Researcher: The target is a Rieske domain-containing protein from Bradyrhizobium.

Target sequence: MTTTTTSWKHLCAAAKLREGEPLGFTVDELRIGLYKIDDEIFATDDVCPHAFALLSTGFIEGHVVECPLHGAMFDVRNGECHAGDYDDIRVFPVEVRDGEVYVNIDGAAAA

Starting binder sequence: SRDRFFEFVASIFGRPEQLANGPFGRFLRRAERNGNYEPFLENARFFGATDESLRYLLAETEENIEYYRDSDPAKVEFLELLRAILRAVLRQ

Modeller: All structures and outcomes here are computed predictions, with no experimental check.

Researcher: What does F47M+Y67E do to the starting binder?

Modeller: Predicted affinity increases, making this the current lead. On helix 4, binder F47 lay against target V47, F52, A53 and L54. Methionine keeps A53 and reaches target L69, while binder F46 picks up target F52. A flexible hydrophobic chain may fit these loops better than a rigid ring. Binder position 67 makes no stable contact either way, but its contribution cannot be separated.

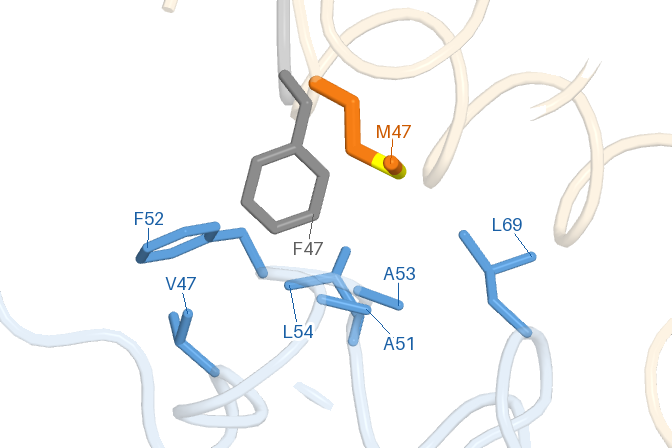
F47M near target V47, F52, A53, L54 and L69, with the old side chain gray, the new one orange and target residues blue. In every panel, a dashed line is a polar contact in that particular model; the description keeps to bonds found in a majority of the models.

Researcher: How about P23T+R30W, on helix 3?

Modeller: The pair is computed to be unfavorable and is dropped. Threonine trades proline's contacts with target L69 and H70 for F59, P68 and a hydrogen bond to E66. Arginine donated hydrogen bonds to the backbone of target T57 and G58, whereas tryptophan only grazes F59. Binder F24 also loses its backbone bond to target P68. These lost bonds plausibly outweigh the new one.

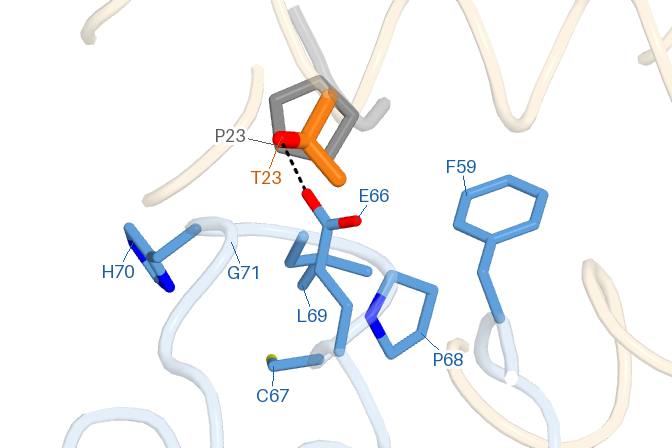
P23T beside target F59, E66, P68, L69, H70 and G71.

Researcher: And R26M+R30P+N43K?

Modeller: Predicted affinity decreases sharply, and the binder cannot be placed reliably. In the current lead, binder R26 forms a salt bridge with target E66, R30 bonds to the target backbone, and N43 bonds to target L54 and T57. All three are replaced, and proline may also distort helix 3, so no single cause stands out.

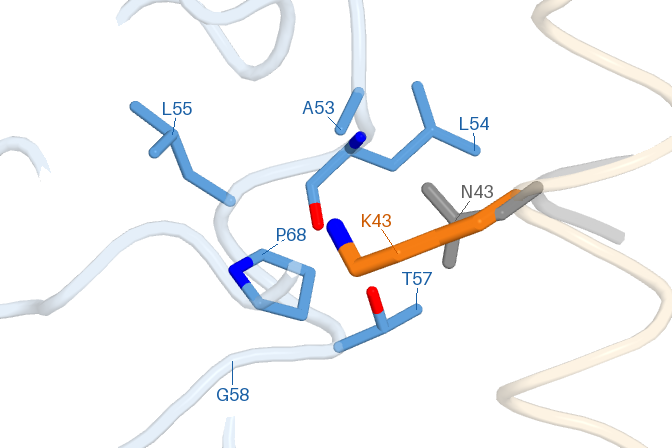
N43K, laid onto the earlier design's pose, near target L54, T57 and P68.

Researcher: What happens with L19Y+P23S+R33E?

Modeller: This trial is computed to be favorable and becomes the current lead. Serine gives up proline's packing and hydrogen-bonds to target E66, while binder F24 keeps its backbone bond. A small hydroxyl plausibly suits that acidic neighbor. On helix 2, binder Y19 brushes target H70, binder position 33 stays out of contact, and binder F46 lets go of target F52. The credit belongs to the set.

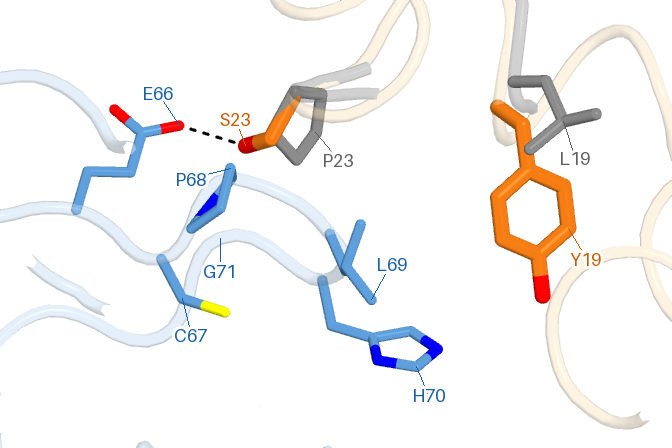
P23S and L19Y near target E66, P68, L69 and H70.

Researcher: What does R4V+N43L give?

Modeller: A decrease in predicted affinity, so neither is kept. On helix 1, valine loses arginine's contact with target F52. On helix 4, leucine packs against target A53, L54 and P68, but cannot make asparagine's hydrogen bonds to the L54 backbone and T57. Binder M47 also loses target A53. Added contacts from binder S23 and F46 apparently do not compensate.

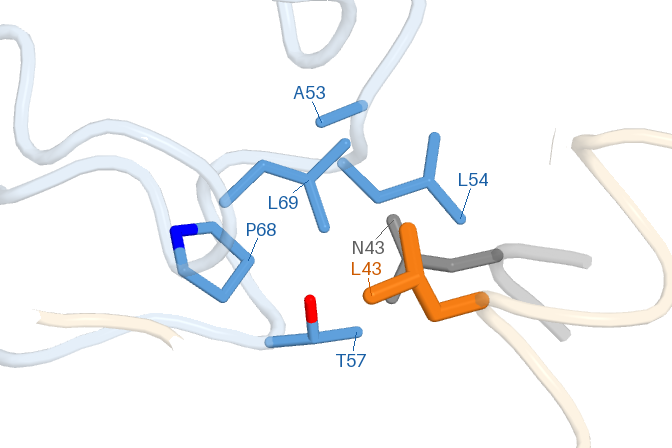
N43L among target A53, L54, T57 and P68.

Researcher: And R4P+S71R+A74E?

Modeller: Predicted affinity is essentially unchanged, and the current lead stays. Proline also loses target F52, and binder positions 71 and 74 have no lasting target contact. Binder F27 gains target L69 and binder F46 gains target F52, while binder M47 loses target A53. The R4 contact looks dispensable, which points toward N43L as the previous trial's problem.

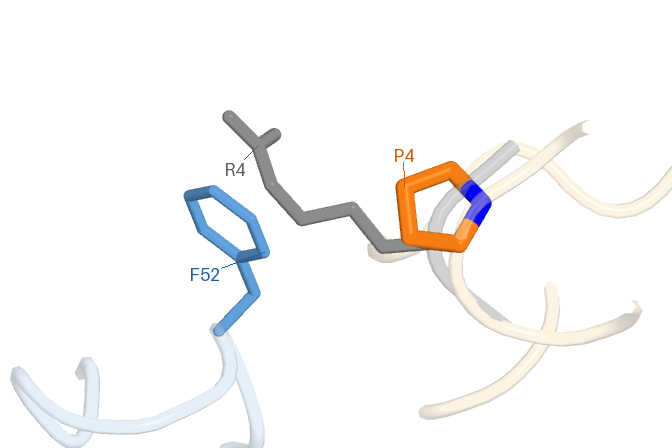
R4P and target F52.

Researcher: What about S23E+F46E?

Modeller: That is computed to be strongly unfavorable, with no dependable binding position. Binder S23 bonded to target E66, which a glutamate would probably repel. Binder F46 covered target V47, L54 and R31, and a charged side chain is a poor substitute against the first two, which are hydrophobic. Either change could be responsible.

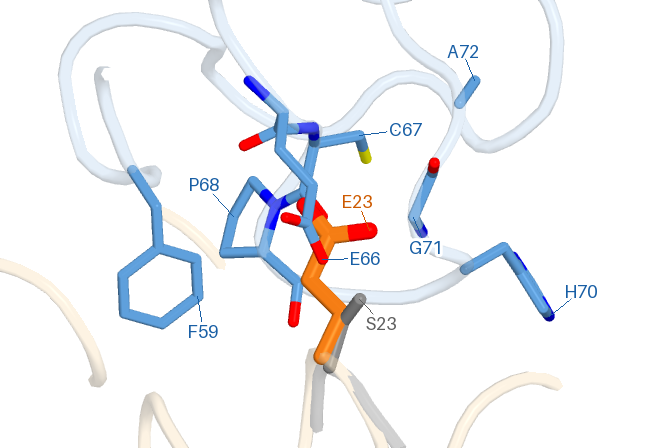
S23E, laid onto the earlier design's pose, near target F59, E66 and P68.

Researcher: How does Y19R+F24W+F46W fare?

Modeller: Predicted affinity decreases, so the set is discarded. Arginine loses the light touch on target H70. Both tryptophans retain the phenylalanines' contacts, and binder W46 adds a hydrogen bond to the backbone of target F52. The larger rings may fit less comfortably, but the contacts do not clearly explain the result.

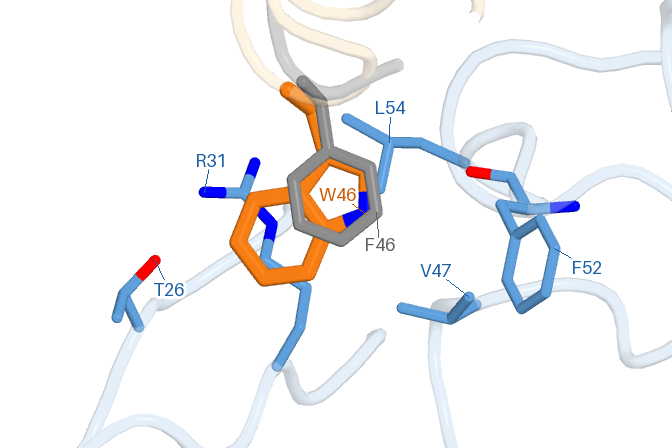
F46W beside target R31, V47, F52 and L54.

Researcher: And D51P+A74E+K75V, on helices 5 and 6?

Modeller: Predicted affinity increases, and this is now the current lead. None of these binder positions holds a target contact before or after, so contacts offer no explanation. An effect on the binder's own fold is possible.

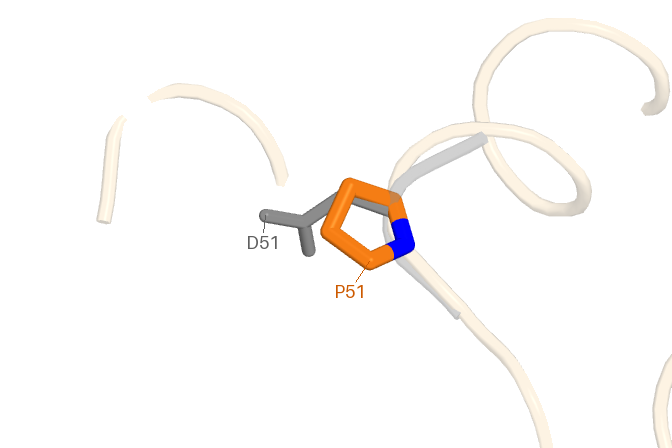
D51P, with no target residue close enough to be drawn.

Researcher: What follows from R26K+F27A?

Modeller: Predicted affinity decreases steeply, and both are rejected. Lysine preserves the salt bridge to target E66 and the packing on F59. Alanine touches target F59 but gives up the ring's coverage of T57 and P68. Nearby, binder N43 stops packing on target L54, and binder M47 on target A53. Losing the ring seems the likelier cause, though it is not isolated.

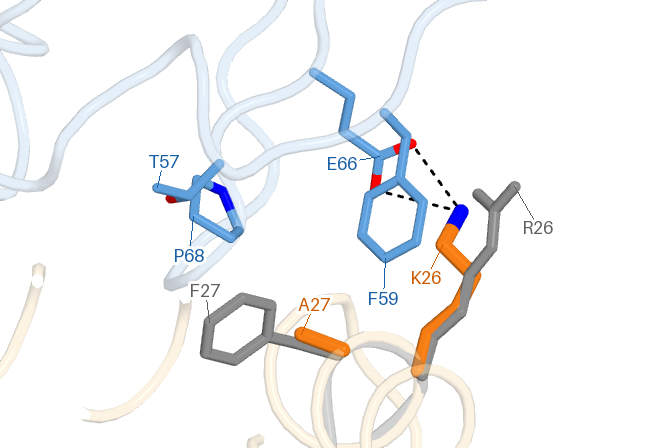
R26K and F27A facing target T57, F59, E66 and P68.

Researcher: What about F24D+E42Q+F46I?

Modeller: The combination is computed to be highly unfavorable, and its placement is uncertain. Binder F24 rested on target L69, a poor neighbor for aspartate. Neutral glutamine cannot reproduce the salt bridge from binder E42 to target R31. Isoleucine remains hydrophobic but may cover target V47 and L54 less well than the ring. Any of these could matter.

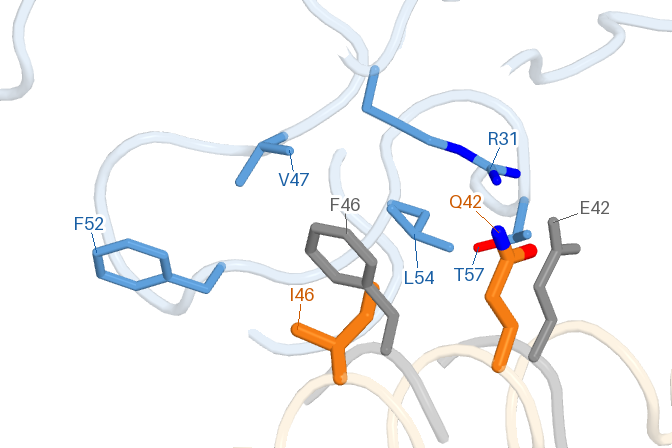
F46I and E42Q, laid onto the earlier design's pose, near target R31, V47 and L54.

Researcher: And R4V+R26F+F27T?

Modeller: Predicted affinity decreases greatly, leaving no trustworthy arrangement to inspect. Phenylalanine removes the charge that paired with target E66, and threonine is much smaller than the ring that covered target T57 and P68. Since binder position 4 tolerated losing its contact, I suspect the helix 3 substitutions.

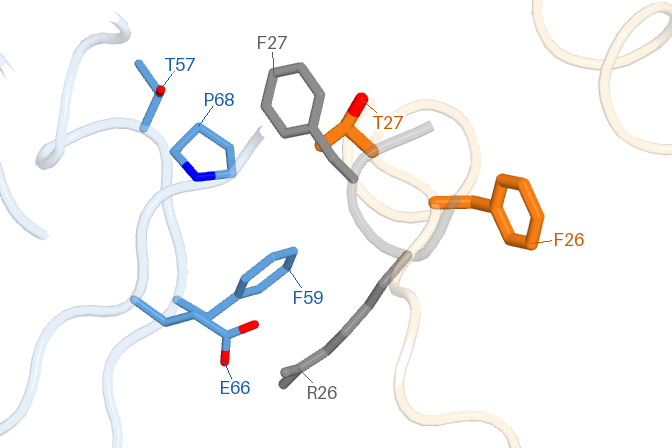
R26F and F27T, laid onto the earlier design's pose, by target T57, F59, E66 and P68.

Researcher: How about R26W+N43L+M47F?

Modeller: It is computed to be very unfavorable, and the binder finds no convincing position. Tryptophan cannot form the salt bridge to target E66, and leucine cannot hydrogen-bond to target L54 and T57. A ring also replaces binder M47, which in the current lead touches target F52, A53 and L69. Hydrophobic bulk seems a poor exchange for those polar links.

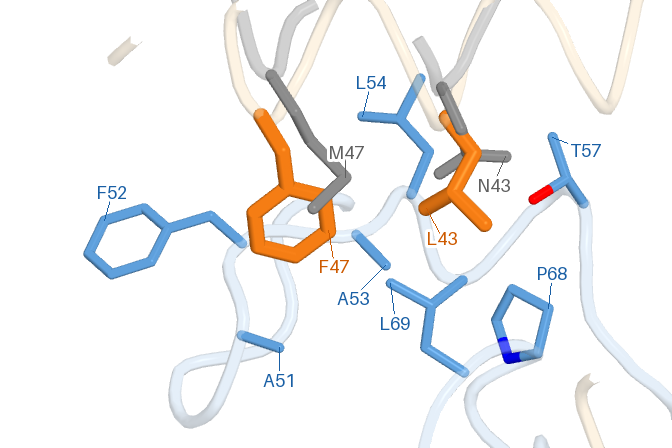
M47F and N43L, laid onto the earlier design's pose, near target F52, A53, L54, T57 and L69.

Researcher: What does R4Y+F8Y do on helix 1?

Modeller: Predicted affinity holds about level, so the current lead remains. Binder Y4 lies against target F52, as arginine did. Binder Y8 keeps the packing on target L69 and H70 and adds a hydrogen bond to the L69 backbone. That bond may simply replace one with water, giving little net gain.

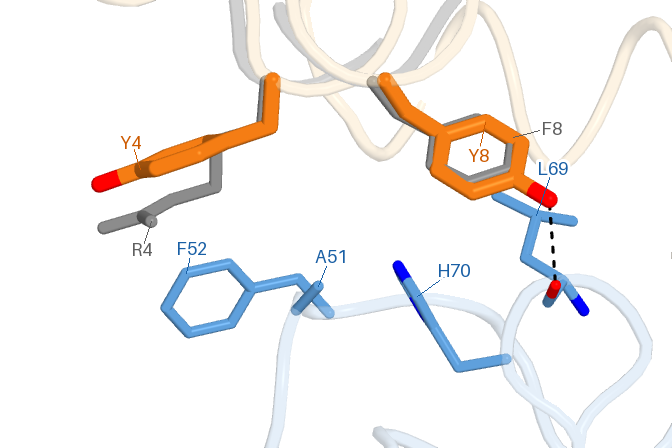
F8Y and R4Y beside target F52, L69 and H70.

Researcher: And F24M+P39K+N43K?

Modeller: There is a large decrease in predicted affinity, and no clear binding position. The ring against target L69 goes, as do binder P39's packing on target T57 and binder N43's hydrogen bonds. Two long, charged lysines may be hard to accommodate around T57, but the individual effects are unresolved.

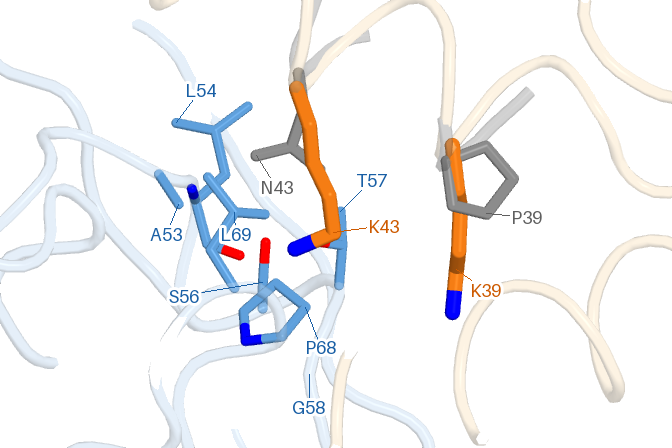
N43K and P39K, laid onto the earlier design's pose, near target L54, T57 and P68.

Researcher: What about Y19L+M47F+E67Y?

Modeller: Restoring these starting residues is computed to be unfavorable, and they are not kept. Binder F47 regains target V47 and L54 but loses methionine's reach to L69. Binder L19 skims target L69 and H70, binder S23 adds target P68, and binder Y67 stays clear. This fits a preference for methionine at 47 without isolating it.

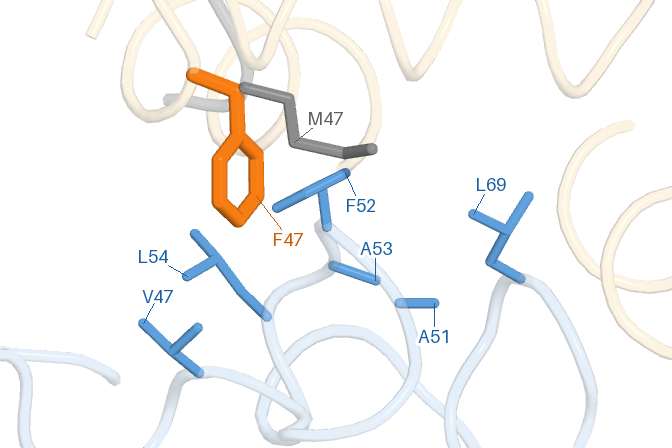
M47F among target V47, F52, A53, L54 and L69.

Researcher: Which design is best overall?

Modeller: The current lead, carrying L19Y+P23S+R33E+F47M+D51P+Y67E+A74E+K75V. Its predicted affinity is far above the start's, and its interface is modelled with confidence.

Final binder sequence: SRDRFFEFVASIFGRPEQYANGSFGRFLRRAEENGNYEPFLENARFMGATPESLRYLLAETEENIEEYRDSDPEVVEFLELLRAILRAVLRQ

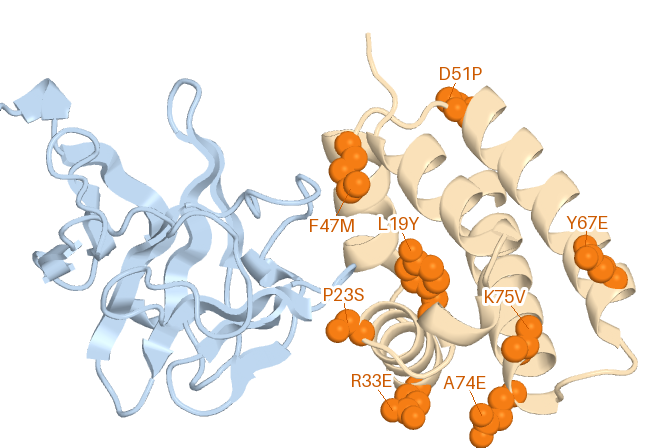
The whole final complex, with the target pale blue, the binder pale orange and side chains that differ from the start as orange spheres.

Researcher: What does this target want from a binder?

Modeller: The predictions favor hydrophobic packing and specific polar links, mainly from helices 3 and 4, though grouped substitutions make each assignment an inference. For packing, they favor binder F24 on target L69, F27 on T57 and P68, P39 on T57, F46 on V47 and L54, and a flexible M47 reaching F52, A53 and L69. Binder position 8 accepts phenylalanine or tyrosine against target L69 and H70, and position 4 is tolerant.

For polar links, they favor a small hydroxyl at binder 23 and a positive charge at 26, both facing target E66, and an acid at binder 42 facing target R31. Binder R30 and N43 supply hydrogen bonds to the stretch from target L54 to G58.

They argue against shrinking F27, enlarging F24 and F46 together, placing acids at binder 23, 24 or 46, and trading the polar side chains at 26, 30 or 43 for hydrophobic ones.